# Nanobody variants against an MmcQ/YjbR family DNA-binding protein

The target, an MmcQ/YjbR family protein from Pseudonocardiaceae: MSSAEEGGASVDARLMDLMDRGYKFLHPRDGEGRVVAVVGIRAHGSVIDVLRLDAEDDVVAFRVPGDESNVLEPRKMLWRCRGEAHEVLDELLSLADDYLNADGTPVKGCWVPGEGGRAKWLAPAR

The starting nanobody: QVQLQESGGGLVQPGGSLRLSCSASGSDFRILAMGWYRQALGKQRELVANINMNGMTDYIDSVKGRFTISRDNAKNMVYLQMNSLKPEDTAVYFCNAGVIFRRRFRGPRTYWGQGTQVTVSS

The nanobody's CDR1 meets a target helix at Asp12 and Met16. CDR2 lies against the target's Met19 and the stretch from Tyr23 to His27, while CDR3 reaches its Val11, Arg29, Arg34, Val35, Val38, Ala55 and Glu56. The site thus mixes hydrophobic patches, charges and exposed backbone. Every structure and binding outcome here comes from prediction, and none from measurement.

Each variant is made from the best design so far, called the template, and compared with it. Numbering is sequential along each chain and follows no antibody scheme.

Variant 1. Changing Ile31 to Gln in CDR1 lowers predicted affinity. The isoleucine rests against the target's Asp12 and Met16, and with glutamine the complex cannot be modelled confidently. A polar amide is probably a poorer partner for the methionine than a branched hydrocarbon.

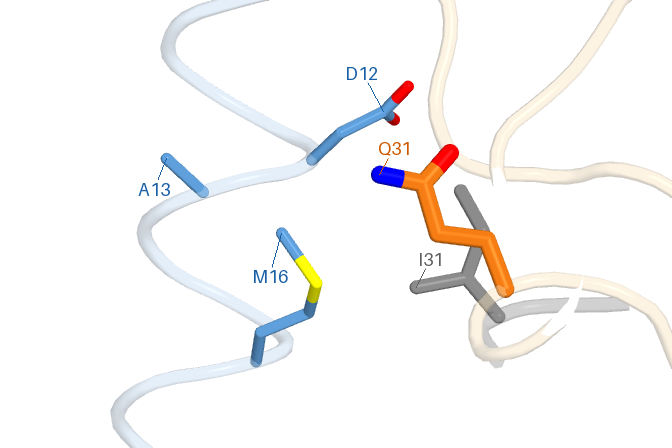
Ile31 to Gln, overlaid on the template's pose near target Asp12, Ala13 and Met16, with the old side chain gray, the new one orange and target residues blue. Dashes in these pictures mark polar contacts in a single prediction; some don't hold up in repeat predictions, and the text doesn't count them.

Variant 2. With Ala33 to Ile in CDR1 and Asn54 to Gln in CDR2, predicted affinity rises. Ile33 keeps alanine's contact with the target's His27, though a backbone hydrogen bond to Arg29 drops out. Gln54, like asparagine, lies against the target's Met19 and Lys24 and hydrogen bonds to the backbone of Tyr23 and Phe25. Elsewhere, the binder's Asn52 reaches His27, and its Arg102 gains a salt bridge and a backbone hydrogen bond with the target's Asp54. The larger side chains may seat the binder better, but neither can be credited alone. This variant becomes the template.

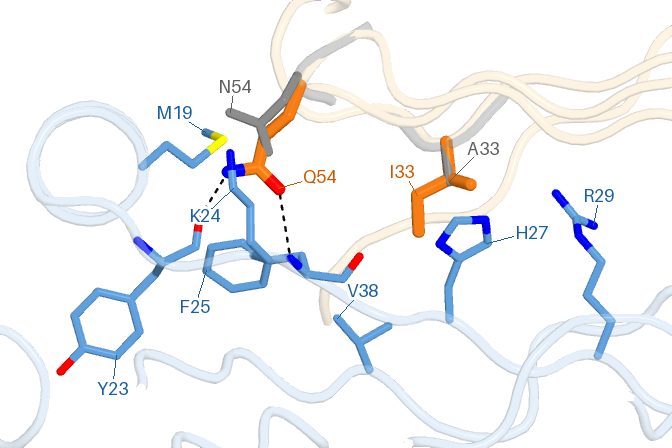
Ala33 to Ile and Asn54 to Gln, with target Met19, Tyr23 to Phe25, His27 and Arg29.

Variant 3. Gln54 to Asp in CDR2, together with Arg109 to Thr in CDR3, makes predicted affinity fall sharply. No reliable pose remains. Aspartate lacks the amide hydrogens that glutamine and asparagine can offer the target's backbone. Threonine is too short and uncharged to copy Arg109, which touches the target's Val35, hydrogen bonds to the backbone of Leu53 and Asp54, and forms a salt bridge with Asp54. Either loss could be responsible.

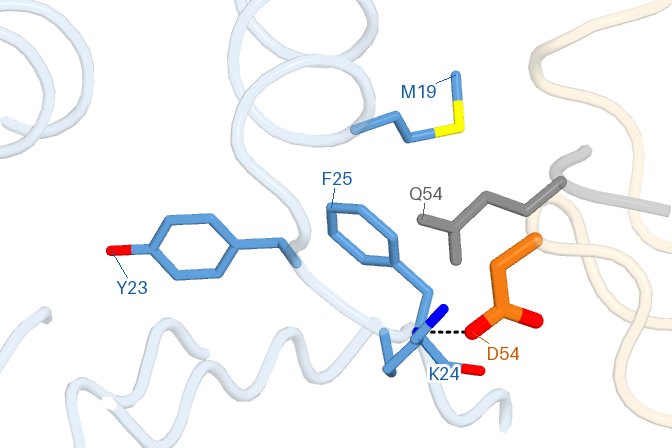
Gln54 to Asp, with target Met19, Tyr23, Lys24 and Phe25.

Variant 4. Predicted affinity falls when Asn96, at the base of CDR3, becomes Ser. Asparagine hydrogen bonds to the target's Arg29, whereas serine holds no lasting contact, probably for lack of reach. The binder's Arg102 also loses its bonds to the target's Asp54. New contacts from the binder's Tyr37 and Pro108 apparently do not compensate.

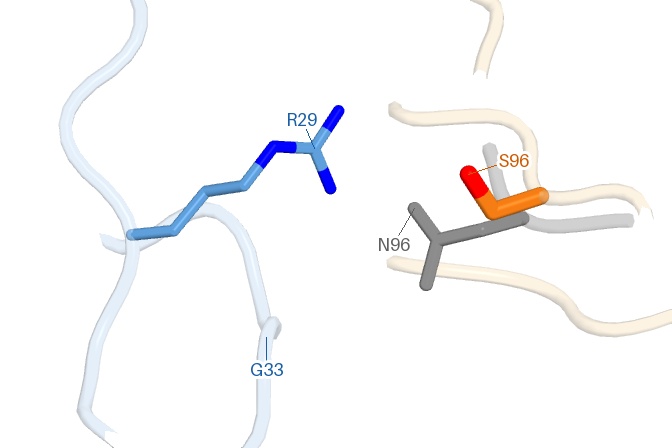
Asn96 to Ser, with target Arg29 and Gly33.

Variant 5. Asn50 to Ser in CDR2, with Val99 to Thr and Ile100 to Leu in CDR3, gives a fall in predicted affinity. Positions 50 and 99 have only glancing contacts, and these thin further. Leu100 keeps the target's Leu15 and Val38 but misses the Leu53 that isoleucine reaches, so shape may matter in this hydrophobic patch. The binder also shifts, breaking the bonds from its Asn96 to target Arg29 and from its Arg102 to target Asp54. The three effects cannot be separated.

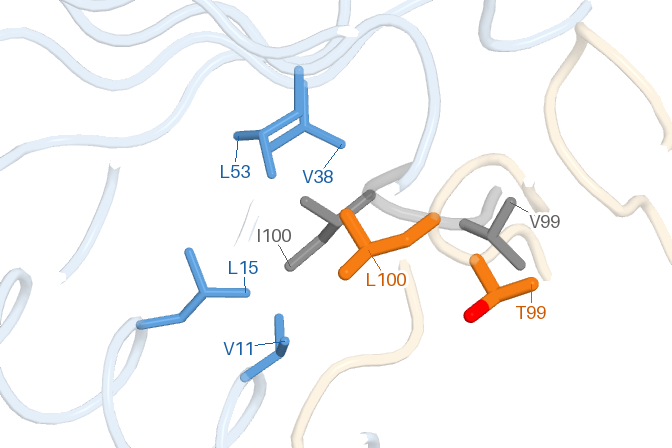
Val99 to Thr and Ile100 to Leu, with target Val11, Leu15, Val38 and Leu53.

Variant 6. Two neighbouring CDR3 changes, Arg109 to Trp and Thr110 to Gln, send predicted affinity steeply down. The model finds no convincing pose. Tryptophan cannot reproduce arginine's salt bridge to the target's Asp54. Thr110 lies against the target's Arg34 and hydrogen bonds to the backbone of Val35, a close fit that the longer glutamine may disturb.

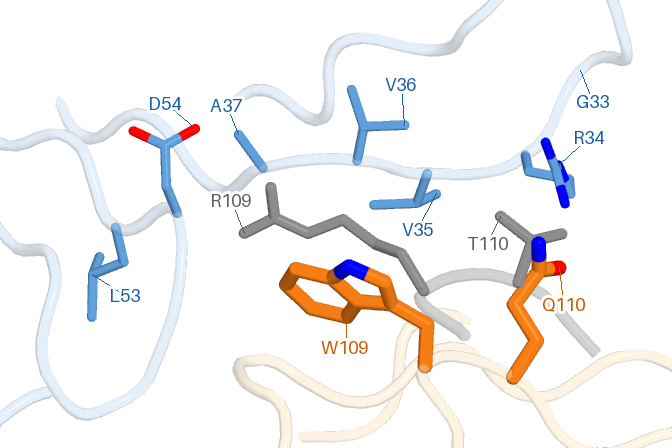
Arg109 to Trp and Thr110 to Gln, with target Gly33 to Ala37, Leu53 and Asp54.

Variant 7. Arg30 to Lys and Ile33 to Thr in CDR1 come with Ile100 to Val in CDR3, and predicted affinity falls a long way. Arg30 has no stable contact in this template, but Ile33 covers the target's His27 and Ile100 sits among its Leu15, Val38 and Leu53. Trimming both isoleucines removes hydrophobic surface, which may be why the variant cannot be placed with confidence.

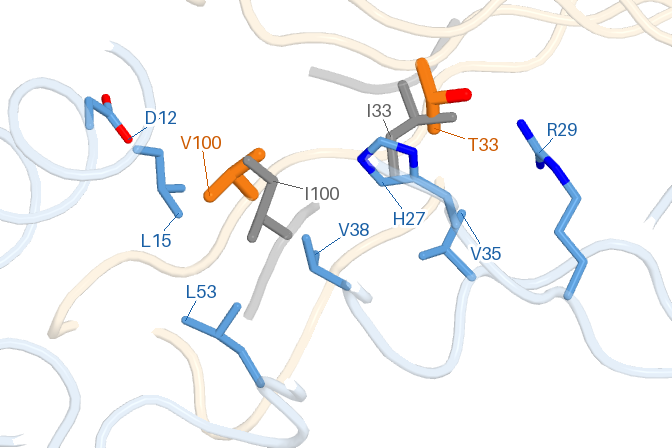
Ile33 to Thr and Ile100 to Val, with target Asp12, Leu15, His27, Arg29, Val35, Val38 and Leu53.

Variant 8. Changing Arg103 to Glu in CDR3 raises predicted affinity. The arginine only grazes the target's Glu56, and the glutamate makes no persistent contact. The binder's Arg102 now lies against the target's Asp54, while Arg109 eases off it. These small differences do not explain the gain, though reversing one charge in an arginine-rich loop might reduce repulsion within it. The template now carries Glu103.

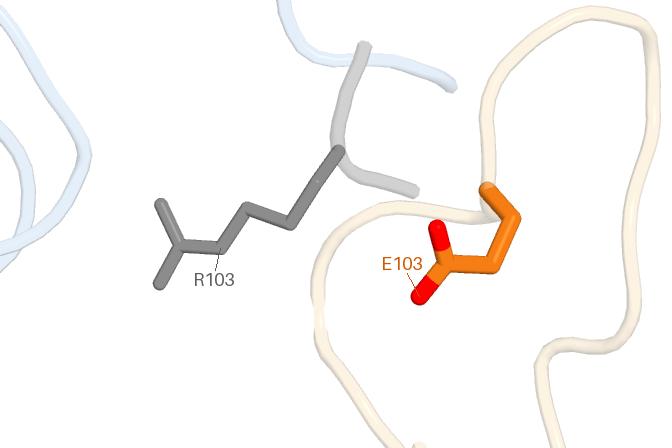
Arg103 to Glu, with no target residue near enough to draw.

Variant 9. Gly107 to Ala in CDR3 brings a large fall in predicted affinity. Neither residue has a steady contact with the target, yet the binder's Asp28 leaves target Asp12 and its Tyr37 leaves target Arg29. Glycine permits backbone angles that alanine disfavors, so the methyl group may strain the loop as it is arranged in this template.

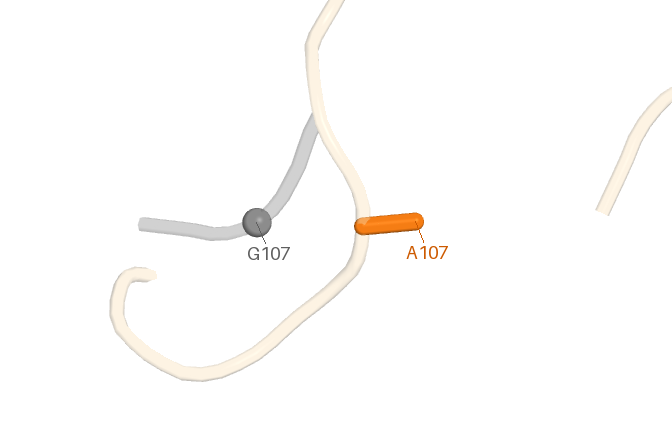
Gly107 to Ala, with no target residue in drawing range.

Variant 10. With Thr57 to Ile in CDR2, predicted affinity falls. Threonine has no regular partner on the target, and isoleucine merely brushes its Lys120. Farther away, the binder's Asp28 loses target Asp12 and its Phe101 loses target Val59. The local contacts offer no clear cause.

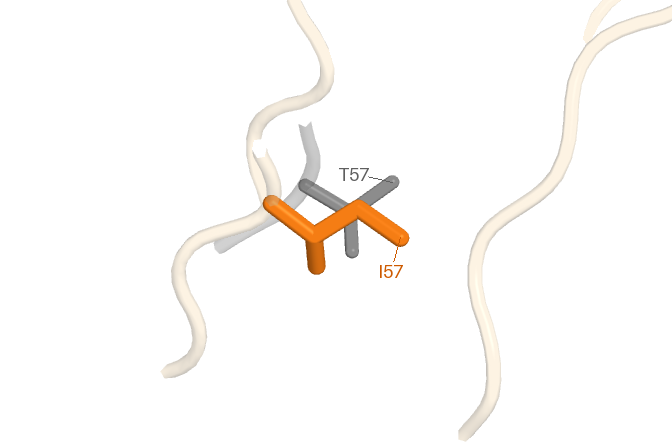
Thr57 to Ile, with no target residue close enough to show.

Variant 11. Pairing Phe101 to Leu with Arg109 to Glu, both in CDR3, lowers predicted affinity greatly. The phenylalanine spans the target's Val11, Leu53, Ala55, Glu56, Val59 and Ala85, of which leucine keeps only Leu53 and Glu56. Glu109 gives up arginine's contacts with the target's Val35 and Val38 and its hydrogen bonds to the backbone of Leu53 and Asp54. The pose shifts. An acid probably suits this acidic stretch poorly, and nothing appears to replace the lost ring, but the share of each change is unknown.

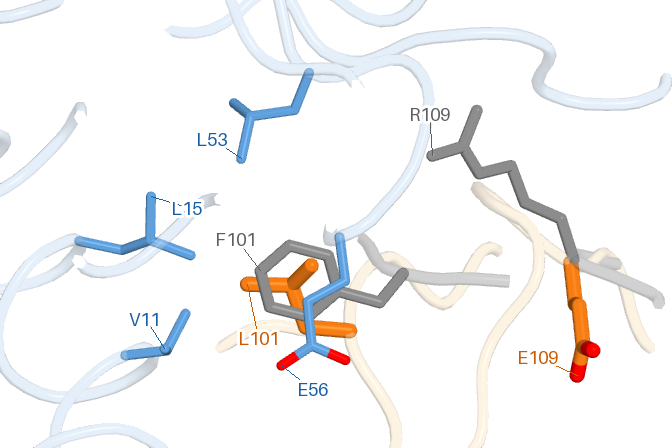
Phe101 to Leu and Arg109 to Glu, with target Val11, Leu15, Leu53 and Glu56.

Variant 12. Predicted affinity falls sharply on changing Arg102 to Asn in CDR3. Arginine holds the target's Asp54 through packing, a salt bridge and a backbone-to-backbone hydrogen bond, and asparagine keeps none of these. A new salt bridge from the binder's Asp61 to the target's Arg118 does not offset the loss. As the only change, this suggests that position 102 needs a long, positive side chain.

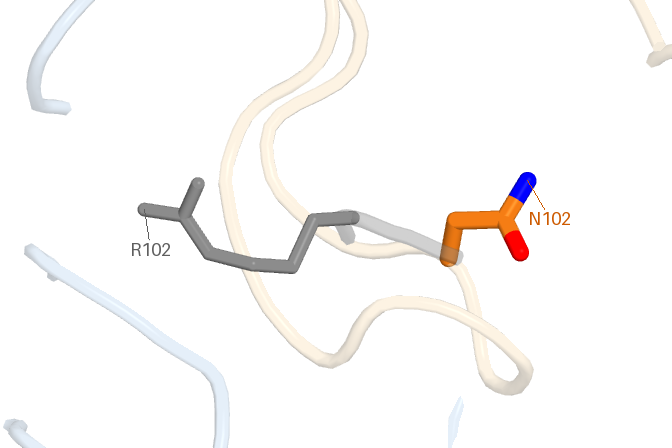
Arg102 to Asn, with no target residue near enough to appear.

Variant 13. Asn96 to His and Phe101 to Leu, both in CDR3, produce a steep fall in predicted affinity. The pose becomes uncertain. Histidine puts a bulkier ring where asparagine hydrogen bonds to the target's Arg29, and leucine offers less surface to the patch around its Val11 and Leu53. Disturbing both sites at once may be more than the loop can accommodate.

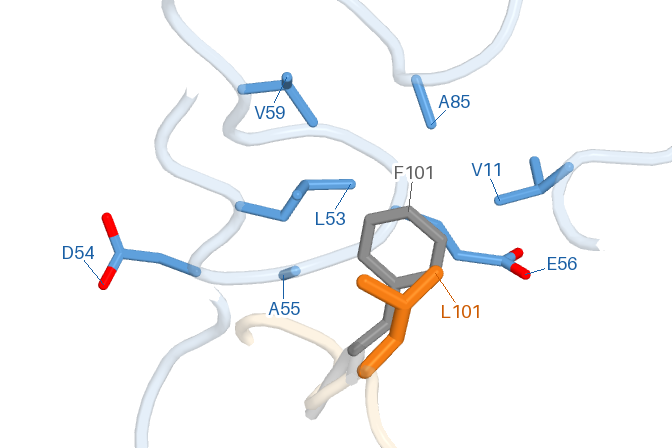
Phe101 to Leu, with target Val11, Leu53 to Glu56, Val59 and Ala85.

Variant 14. One change in each CDR, Asp28 to Ile, Gln54 to Asp and Phe101 to Tyr, leaves predicted affinity far lower. There is no dependable pose to inspect. Ile28 removes a like-charge pairing with the target's Asp12, which might be expected to help. However, aspartate at 54 again removes the amide facing the target's Tyr23 and Phe25 backbone, and Tyr101 brings a hydroxyl to a largely hydrophobic patch. Either could outweigh any benefit.

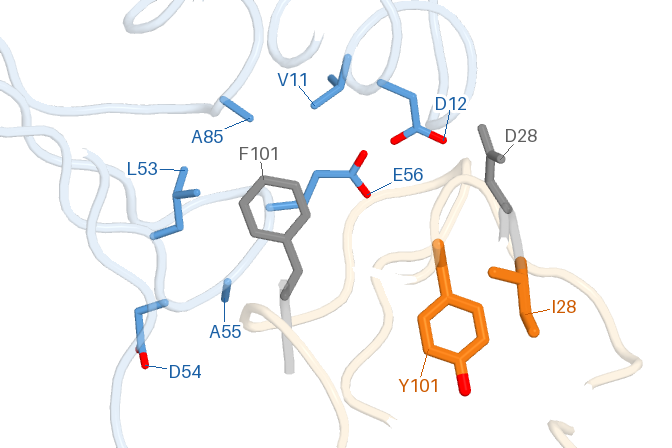
Asp28 to Ile and Phe101 to Tyr, overlaid on the template's pose near target Val11, Asp12, Leu53 to Glu56 and Ala85.

Variant 15. When Ile100 becomes Val and Arg102 becomes Leu in CDR3, predicted affinity falls heavily. Isoleucine only skims the target's Leu15, Val38, Leu53 and Asp54 in this template, and valine settles against Val38. Leu102 loses all of arginine's links to the target's Asp54, and the binder moves. Given variant 12, the missing arginine is the likelier cause.

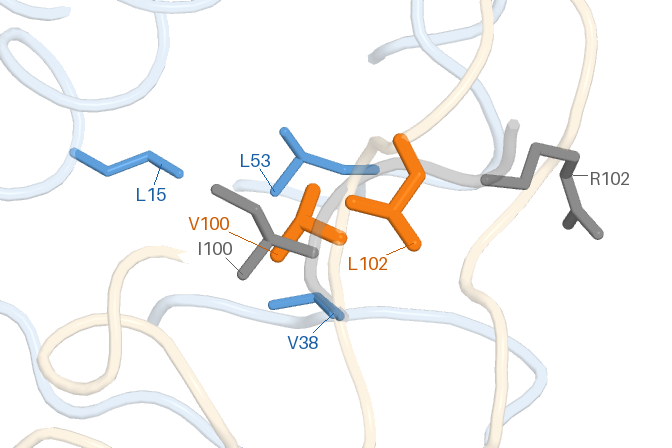
Ile100 to Val and Arg102 to Leu, with target Leu15, Val38 and Leu53.

Variant 16. Ile33 to Gly in CDR1 and Val99 to Phe in CDR3 together cause a large fall in predicted affinity. Glycine keeps the backbone hydrogen bond that Ile33 makes to the target's Arg29 in this template, but has no side chain to lay against His27. Phe99, for all its bulk, touches the target's Val38 as lightly as valine does. The pose shifts, plausibly because a useful contact is removed while the added ring finds no pocket.

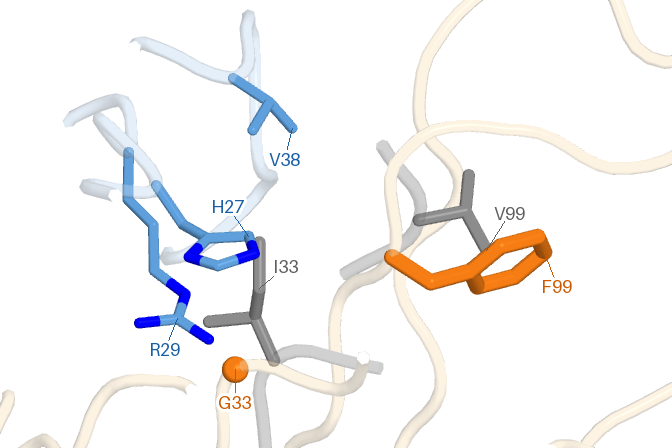
Ile33 to Gly and Val99 to Phe, with target His27, Arg29 and Val38.

Variant 17. Arg102 to Val in CDR3 makes predicted affinity fall markedly. The salt bridge, packing and backbone bond with the target's Asp54 all disappear, and the binder is displaced. Polar and hydrophobic replacements have now fared alike, which points to arginine's charge and reach.

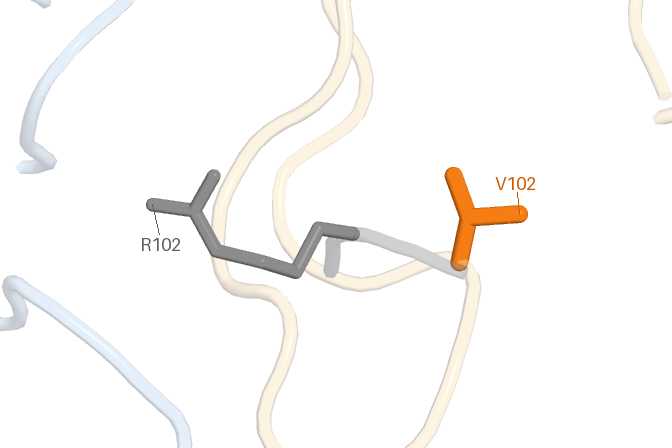
Arg102 to Val, with no target residue within drawing distance.

Variant 18. With three CDR3 changes, Phe101 to Leu, Arg104 to Asp and Gly107 to Ala, predicted affinity rises. The pose shifts, and Leu101 leaves the patch that phenylalanine covered. Position 104 has no steady contact before or after, while Ala107 now rests on the target's Ala55. In CDR1, Arg30 gains a salt bridge to the target's Asp12, Asp28 withdraws from that like charge, Ile31 also leaves it, and Leu32 reaches the target's His27. Leu101 and Ala107 each appeared in poorer variants, so the combination seems to favor a different loop arrangement. Asp104 is never tested alone and cannot be given the credit. All three changes are kept.

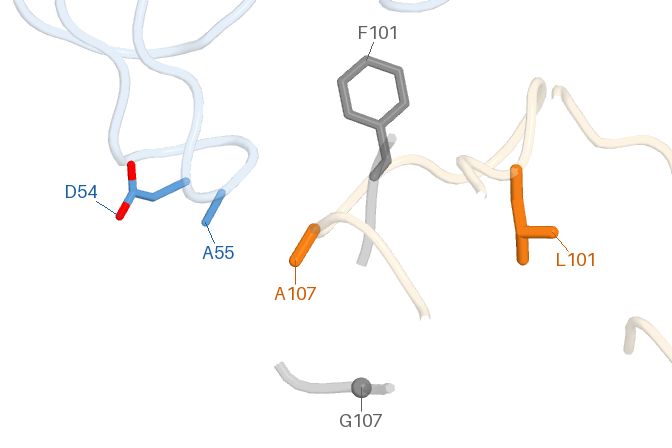
Phe101 to Leu and Gly107 to Ala, with target Asp54 and Ala55.

Variant 18 is the best design overall, with a confidently modelled interface and predicted affinity far above the start. It carries Ile33, Gln54, Leu101, Glu103, Asp104 and Ala107.

Its sequence: QVQLQESGGGLVQPGGSLRLSCSASGSDFRILIMGWYRQALGKQRELVANINMQGMTDYIDSVKGRFTISRDNAKNMVYLQMNSLKPEDTAVYFCNAGVILREDFRAPRTYWGQGTQVTVSS

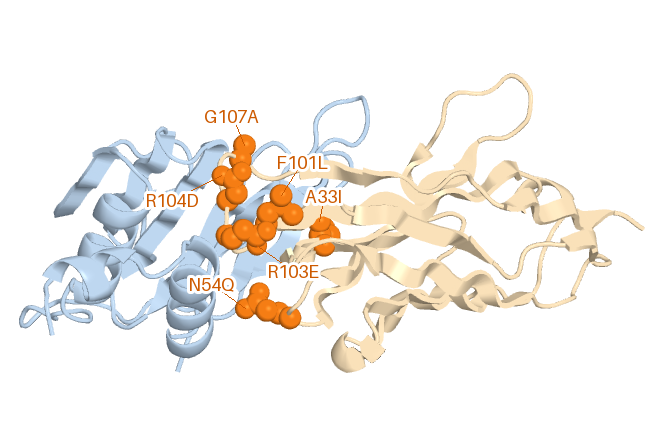
The final complex, with the target pale blue, the binder pale orange and side chains that differ from the start as orange spheres.

The predictions favor a binder that meets the target's acids with arginine and covers its hydrophobic patches. Arg102 is the best-supported choice, since every replacement lowers predicted affinity sharply. It pairs with the target's Asp54 in earlier templates and joins Arg30 at Asp12 in the final pose. The patch formed by the target's Val11, Leu53 and Ala55 appears to want an aromatic ring, supplied first by Phe101 and finally by Phe105.

Along the target's Met16, Met19 and Tyr23 to His27, the models favor hydrophobic side chains at binder positions 32, 33 and 53, and neutral amides at 52 and 54 for the exposed backbone. The target's Arg29 takes hydrogen bonds from Tyr37, Asn50 and Asn96, and its Val35 backbone is held by Thr110. In the final pose, the binder's Asp58 also pairs with the target's Arg118.

The predictions argue against a polar residue at 31, a shorter one at 96, isoleucine at 57 and loss of the charge at 102. Aspartate at 54, smaller residues at 33 and replacements for Arg109 also fare badly, though only ever alongside other changes. Acids are accepted at 103 and 104, where they make no steady target contact. Changes at 101 and 107 are best judged with the whole of CDR3, because their predicted effect appears to depend on the rest of the loop.